A minibinder against ribosomal protein bL20

The starting design was a 91-residue minibinder that sat with its first and fourth helices against large ribosomal subunit protein bL20 from Thermomicrobium roseum. Every structure here was modelled, and every outcome is a computed prediction rather than a measurement.

Target sequence: MVRVKRGVTKHRRHKKILELAKGYQLGRSKLYRHANEAVLKALRYQYRDRRARKRDFRRLWIIRINAAARQHGMPYRDFIHGLKQAGVEVDRKMLADLAVHDPSAFGQLVEVARRAL

Starting binder: MKKAKRAARKLIRFLERALGGEPKLLSEAVGIVERLIKGPTAETIEEAKEAIIAKTREYLGDSEKGKDTIVVVRIFAYQIKGAYEEDVANQ

Predicted starting complex, target first:
């Protein structure tokens, strides 16, 4: 199922397709089919890459959490283990967000984890 | 409200672990979360958070245990709110 946005004008749609197809000067139906196949392939990469993007986001979150925890004297592994021992079941996305938006609260959470080790 | 309720039950498990030595505080805090589970909204999540924090300060004051509990309650409230928003978006 193609979920490509509709409603663009013919001129904008044609320009958009040509940018994706790169360098083709073909008849409208053949150029459109090749460009449309490229768009469909790109959409399938986005869909199938959802799992790869999830792994990439998790790695980024872990890097951020580790950097923040080390600023408070604790490596990532010990931080996560201490939170588990304290019964704090929170996801990595939220921990990474907290590290950026409320470093003081993150530091307090590191101390919670330290005391539970 | 499946995700919000699951996140709220994780808060209950934390409270049971952290406040086992304070049975009256534990009973009151768990009661607040159980009422929240029955009708989670952005407003009731915030109200539950503040009520649990207020009760924690009443029983534990400025102790390290009280401060730690308050931090964790704030974090769980944030997670419950995020889960609630995901639940609403999937309705």
């Amino acid at each position: 199922m193609v979920r490509v946005k509709r409603g663009v004008t013919k001129h904008r749609r044609h320009k958009k397709i040509l940018e994706l197809a790169k360098g083709y000067q073909l008849g409208r139906s053949k150029l459109y089919r090749h460009a449309n196949e490229a768009v469909l392939k790109a959409l399938r990469y986005q869909y199938r890459d959802r799992r790869a993007r999830k792994r990439d986001f998790r790695r980024l979150w872990i890097i951020r959490i580790n950097a923040a925890a080390r600023q408070h004297g604790m490596p990532y592994r010990d931080f996560i283990h201490g939170l588990k021992q304290a019964g704090v079941e929170v996801d990595r996305k939220m921990l990474a967000d907290l590290a950026v938006h409320d470093p003081s609260a993150f530091g307090q959470l590191v101390e919670v984890a330290r005391r539970a080790l | 409200m499946k995700k919000a309720k699951r996140a709220a039950r994780k808060l209950i498990r934390f409270l049971e672990r952290a406040l086992g030595g304070e049975p009256k505080l534990l009973s009151e805090a768990v009661g607040i979360v159980e009422r929240l589970i029955k009708g989670p909204t952005a407003e009731t999540i915030e109200e539950a958070k503040e009520a649990i924090i207020a009760k924690t300060r009443e029983y534990l004051g400025d102790s390290e245990k009280g401060k730690d509990t308050i931090v964790v309650v704030r974090i769980f409230a944030y997670q419950i709110k995020g889960a609630y928003e995901e639940d609403v978006a999937n309705q």

The binder's first helix lay along a target loop running from Gly87 to Asp91, with a salt bridge from binder Arg13 to target Glu89. The fourth helix touched the same loop and covered the neighbouring hydrophobic surface, including target Met94, Leu98, Leu109 and Val112, while its acidic end met target Arg115.

The first mutant, I75K/F76K, changed binder Ile75, which rested on target Met94, Leu98 and Leu109, and binder Phe76, which lay against target Val88, Glu89 and Val90. The pair is expected to hurt badly, so the start remained the running best. The binder could no longer be placed reliably. Burying charges in a largely hydrophobic patch was probably too costly, though neither lysine was tried alone.

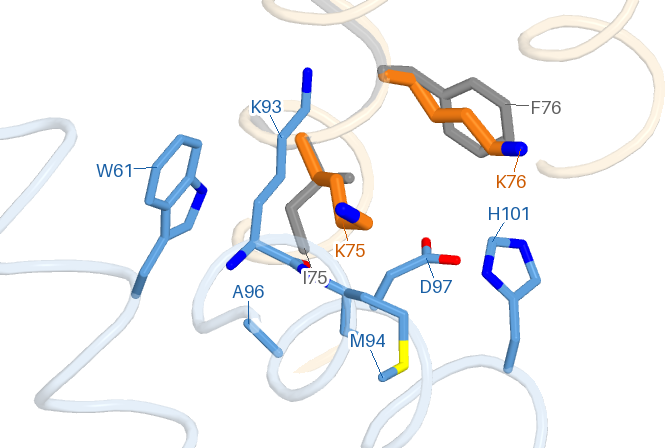
I75K/F76K, with the old binder overlaid on the new pose, old side chains in gray, new ones in orange, and target residues including Lys93, Met94 and Asp97 in blue. In every panel, a dashed line is a polar contact in that particular model; the description keeps to bonds found in a majority of the models.

In V71S/Q79L, the binder gave up a valine touching target Gln108 and a glutamine that leaned on target Val90 and hydrogen-bonded to the backbone of Glu89 and Asp91. This is expected to make little difference, and it was not kept. Ser71 only grazed the target, while Leu79 lay against target Val90 and Met94. Hydrophobic contact may have offset the lost hydrogen bonds.

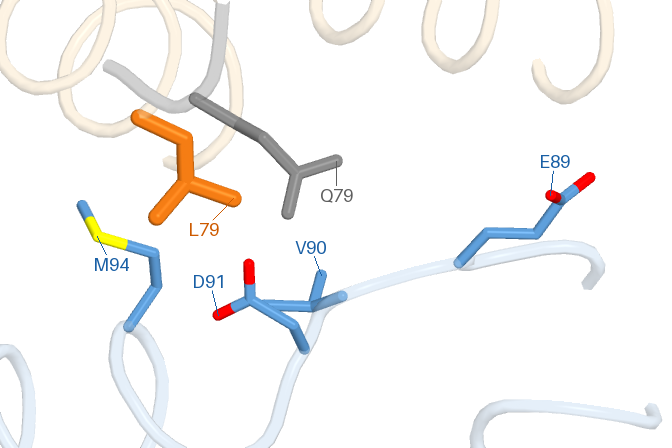
Q79L beside target Glu89, Val90, Asp91 and Met94.

V71L enlarged the same binder valine next to target Gln108. It is expected to help slightly, and this mutant became the running best. The leucine kept that contact and also reached target Ala105 and Leu109, which suggests that the longer side chain fitted a little more closely against the target helix.

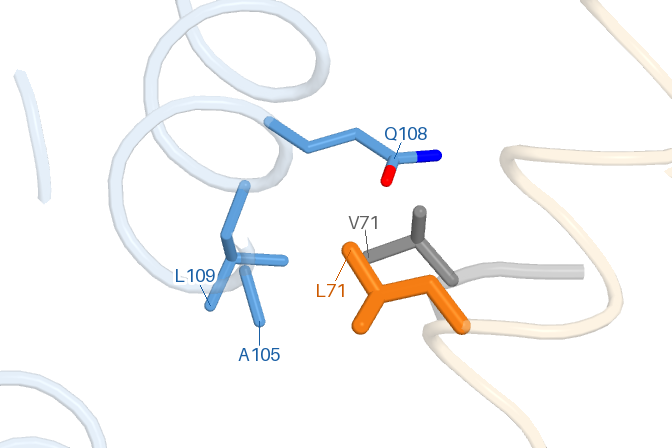
V71L with target Ala105, Gln108 and Leu109.

On that background, Q79N shortened the binder glutamine that bonded to the backbone of target Glu89 and Asp91. The mutation is expected to hurt a great deal and was dropped. Asn79 touched target Val90 and Met94 but made neither hydrogen bond, and the binder's first helix lost contacts with the loop, including the Arg13 salt bridge. The shorter amide probably could not reach the backbone and, unlike leucine, offered little hydrophobic surface in return.

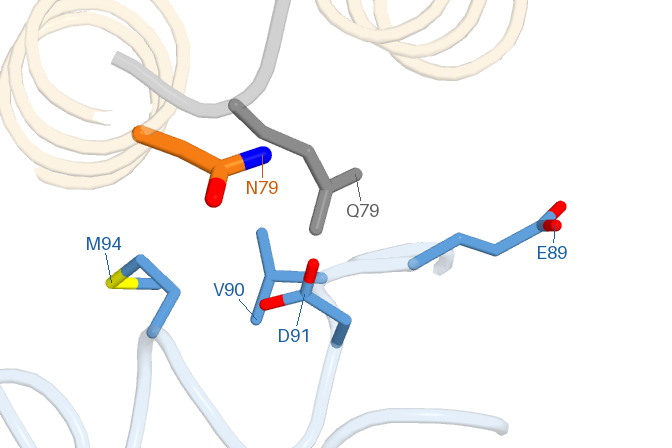
Q79N with target Glu89, Val90, Asp91 and Met94.

D68Y/Q79V replaced that glutamine along with binder Asp68, which touched target Val112, hydrogen-bonded to Gln108 and formed a salt bridge with Arg115. Together they are expected to hurt severely, and neither was kept. The binder shifted, with Tyr68 hydrogen-bonding to target Arg115 and Val79 resting on target Val90 and Met94. Losing polar anchors at two separate points on the helix may have let it slide.

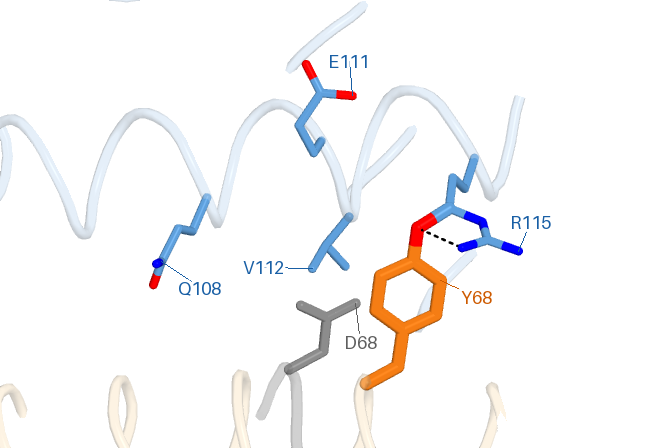
D68Y among target Gln108, Glu111, Val112 and Arg115.

K10A/F76L trimmed two binder side chains, the lysine against target Glu89 and the phenylalanine spanning target Val88 to Val90. This combination is expected to help, and it joined V71L in the running best. Ala10 still touched target Glu89, whereas Leu76 only brushed the loop. No added contact explained the gain. Smaller residues may have eased crowding, but the credit could not be assigned to either one.

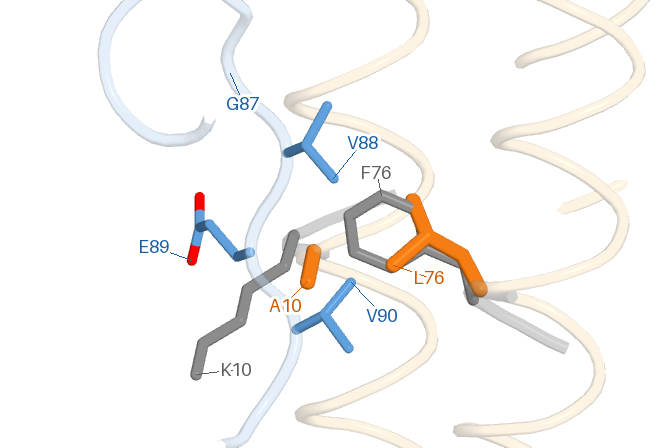
K10A/F76L with target Gly87, Val88, Glu89 and Val90.

R17K exchanged a binder arginine that hydrogen-bonded to the backbone of target Gln85 and touched Gly87. No real change is expected, and the running best stood. Lysine made the same hydrogen bond and leaned on target Ala86 instead, so either basic side chain seemed able to serve here.

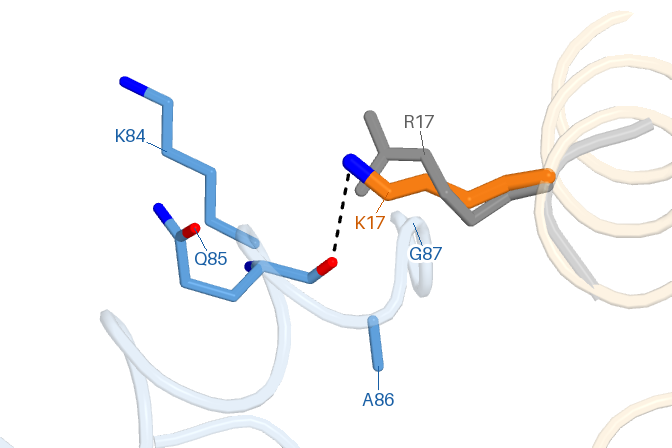
R17K beside target Lys84, Gln85, Ala86 and Gly87.

E86W put tryptophan in place of binder Glu86, which had only a glancing contact with target Lys93. It is expected neither to help nor to hurt, and it was set aside. The tryptophan found no lasting partner, presumably because this position lay at the fringe of the interface.

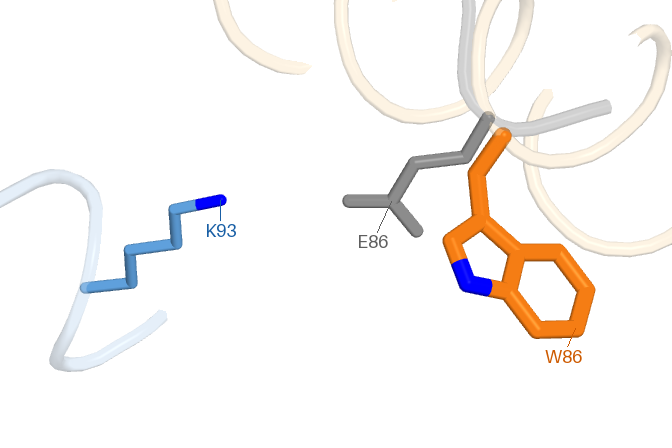
E86W and target Lys93.

R17K/L71V combined the lysine swap near target Gln85 with shortening binder Leu71, which touched target Ala105, Gln108 and Leu109. The effect is expected to be negligible, so the running best was unchanged. Lys17 kept the backbone hydrogen bond. Val71 reached only target Gln108, but binder Val72 picked up target Val112, perhaps making up the difference.

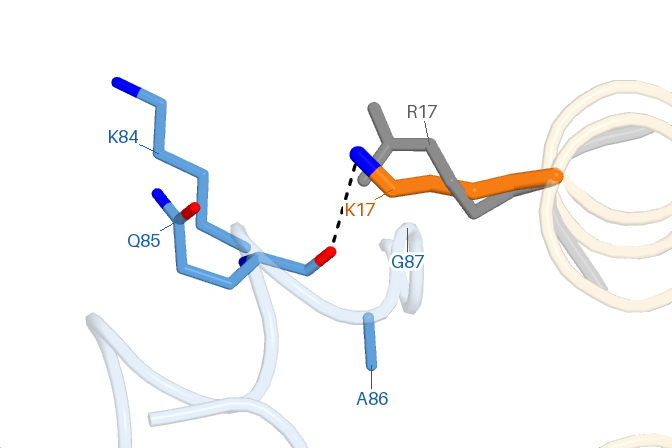
R17K with the target stretch from Lys84 to Gly87.

V72Y/E86Y placed tyrosines at binder Val72, which sat against target Val88, and binder Glu86, on the margin near target Lys93. This mutant is expected to hurt greatly and was discarded. It yielded no dependable binding arrangement. Since position 86 had tolerated tryptophan, a lack of room for a ring at position 72 was the likelier cause, although that mutation was not isolated.

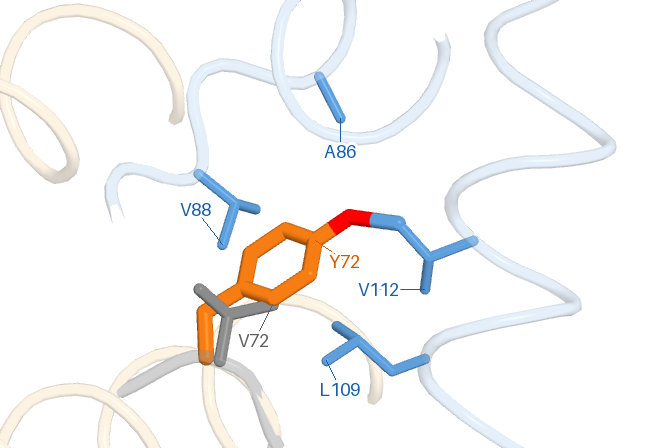
V72Y with target Ala86, Val88, Leu109 and Val112.

L76H/Q79R altered binder Leu76, which skimmed target Glu89 and Val90, and binder Gln79, with its hydrogen bonds to the loop backbone. These mutations are expected to hurt considerably and were not carried forward. Both new residues bonded to the backbone of target Glu89, but the bond to target Asp91 disappeared and binder Ile75 lost target Leu98. The new bonds may not have repaid the cost of partly burying bulky polar groups.

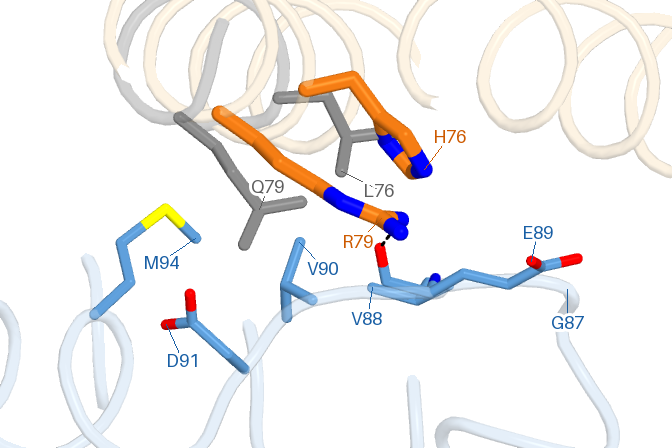
L76H/Q79R with target Gly87 through Asp91 and Met94.

D68Y alone removed the binder aspartate that touched target Val112 and paired with Arg115. It is expected to hurt, so aspartate stayed. The tyrosine still met target Val112, but target Arg115 lost its salt bridges to both binder positions 68 and 64. An uncharged ring apparently made a poor substitute for an acid beside that arginine.

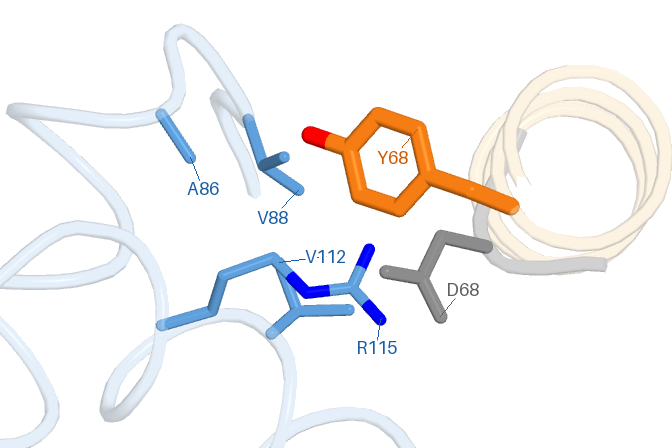
D68Y with target Ala86, Val88, Val112 and Arg115.

F14Y/Q79Y changed binder Phe14, which covered target Gly87 and Val88, together with the binder's loop-binding Gln79. The result is expected to hurt substantially, and it was dropped. Tyr14 kept the phenylalanine's contacts, while Tyr79 hydrogen-bonded to the backbone of target Met94 and Leu95 instead of the loop. Several contacts elsewhere fell away, hinting that the added bulk disturbed the fit, though either tyrosine could have contributed.

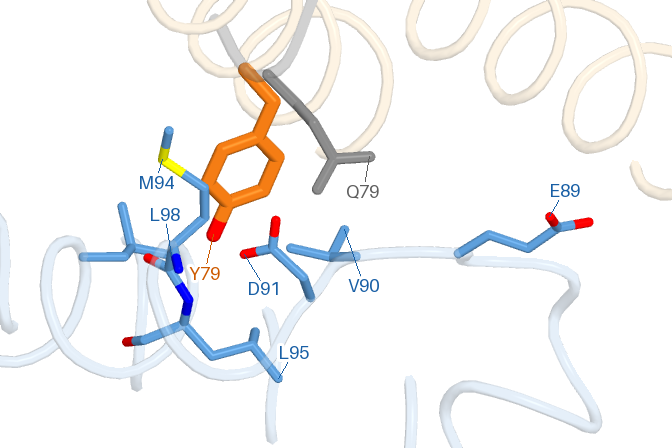
Q79Y with target Glu89 through Asp91, Met94, Leu95 and Leu98.

E64W/I75L replaced binder Glu64, salt-bridged to target Arg115, and binder Ile75, then lying on target Val90, Leu98 and Leu109. The pair is expected to be roughly neutral and was not adopted. Trp64 rested against the arginine without a charge pair, and Leu75 touched target Met94, Leu98 and Leu109. The patch seemed to accept another aliphatic shape, and the salt bridge from position 64 looked dispensable.

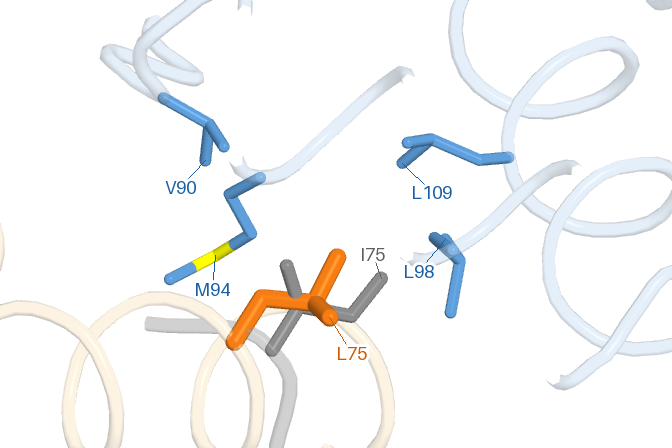
I75L among target Val90, Met94, Leu98 and Leu109.

R17K/E64Q changed the binder arginine bonded to the backbone of target Gln85 and the binder glutamate paired with target Arg115. It is expected to help a little, and both mutations entered the running best. Lys17 preserved the hydrogen bond, and Gln64 still touched the arginine without the salt bridge. R17K alone had been neutral, which pointed to E64Q or the combination, but the contacts did not explain the gain.

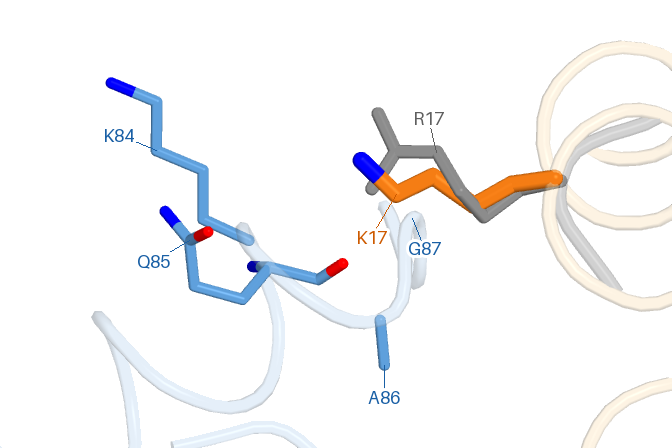
R17K next to target Lys84, Gln85, Ala86 and Gly87.

Q64E/Q79W restored the acid at binder Gln64, which lay on target Arg115, and put tryptophan where binder Gln79 held the loop backbone. This is expected to hurt heavily, and the running best stood. Glu64 scarcely reached the arginine. Trp79 spread over the loop and target Met94 and hydrogen-bonded to target Asp91, but the glutamine's backbone bonds were gone, as was that of binder Lys17. Glutamate had been tolerated at position 64 before, so the bulky tryptophan was the more plausible cause.

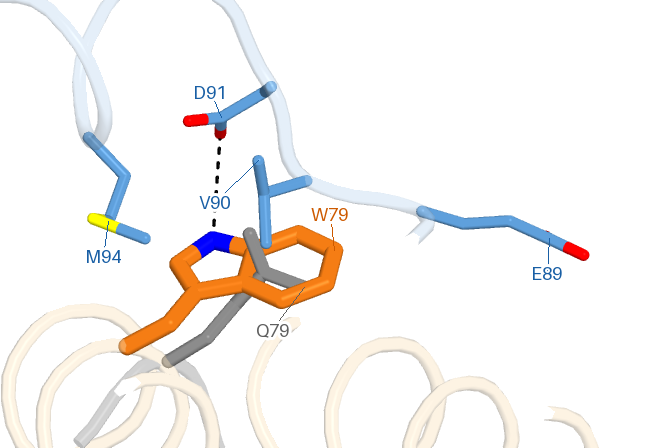
Q79W with target Glu89, Val90, Asp91 and Met94.

E46R/I75F changed binder Glu46, on the third helix with no persistent target contact, and binder Ile75, on target Val90, Leu98 and Leu109. Little change is expected, and neither mutation was retained. Arg46 likewise stayed off the target. Phe75 added target Met94 and Leu95, while binder Lys17 lost its backbone hydrogen bond. The patch apparently had room for a ring, though the extra contact brought no net benefit in this pairing.

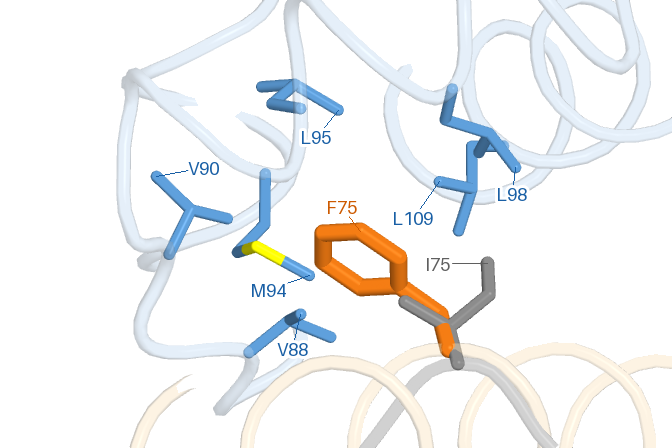
I75F among target Val88, Val90, Met94, Leu95, Leu98 and Leu109.

L71V by itself shortened the binder leucine spanning target Ala105, Gln108 and Leu109. It is expected to leave binding about the same, and leucine was kept. Valine again touched only target Gln108, while binder Val72 gained target Val112 and binder Tyr78 gained target Leu98. Neighbours seemed able to compensate, so leucine's earlier advantage was probably marginal.

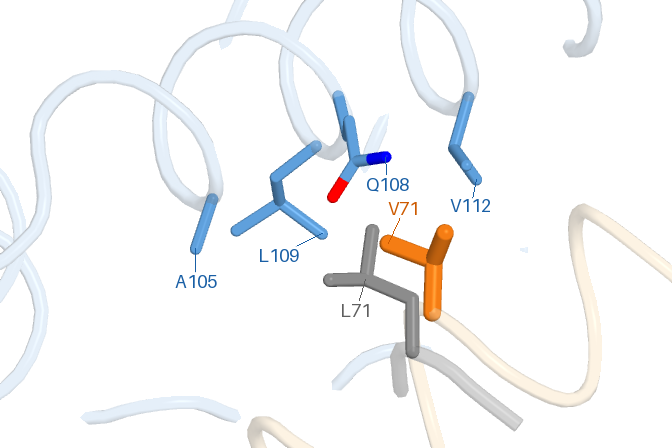
L71V with target Ala105, Gln108, Leu109 and Val112.

A10R lengthened the binder alanine that touched target Glu89. It is expected to have no appreciable effect and was not kept. Arg10 held that contact and added a salt bridge to target Asp91. Such a pair may gain little once the costs of shedding water and fixing a flexible side chain are paid.

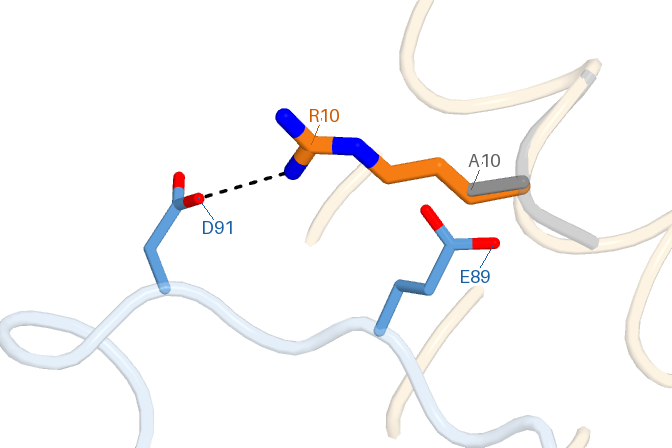
A10R with target Glu89 and Asp91.

The overall best design carried K10A/R17K/E64Q/V71L/F76L. Together these mutations are expected to help greatly relative to the start, and the interface was predicted with confidence.

Final binder: MKKAKRAARALIRFLEKALGGEPKLLSEAVGIVERLIKGPTAETIEEAKEAIIAKTREYLGDSQKGKDTILVVRILAYQIKGAYEEDVANQ

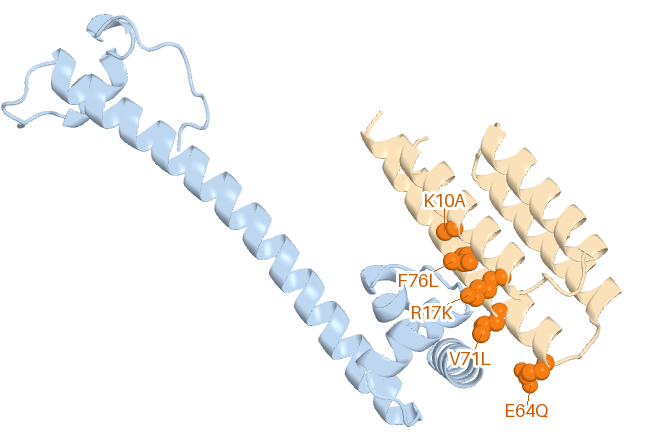
The whole final complex, with the target in pale blue, the binder in pale orange and side chains that differ from the start as orange spheres.

Against this target, the predictions favored a hydrophobic helix face held between polar anchors. On the binder, that meant leucine or valine at 71, a compact valine at 72, and a hydrophobic residue at 75 over target Leu98 and Leu109, with isoleucine, leucine and phenylalanine all accepted. The favored anchors were binder Asp68, paired with target Arg115, and binder Gln79, reaching the backbone of target Glu89 and Asp91. Only leucine replaced that glutamine without a large predicted loss, and it did so in a double mutant.

Along the target loop, the predictions favored binder Ala10 and Leu76 as a pair, with lysine or arginine at 17 to bond to the backbone of target Gln85. Binder Arg13, Phe14 and Tyr78 stayed in contact but were never varied alone, and position 64 needed no charge. The changes to avoid, by these predictions, were paired lysines at 75 and 76, tyrosine at 68, asparagine at 79, and probably a large ring at 72 or an aromatic or charged residue at 79.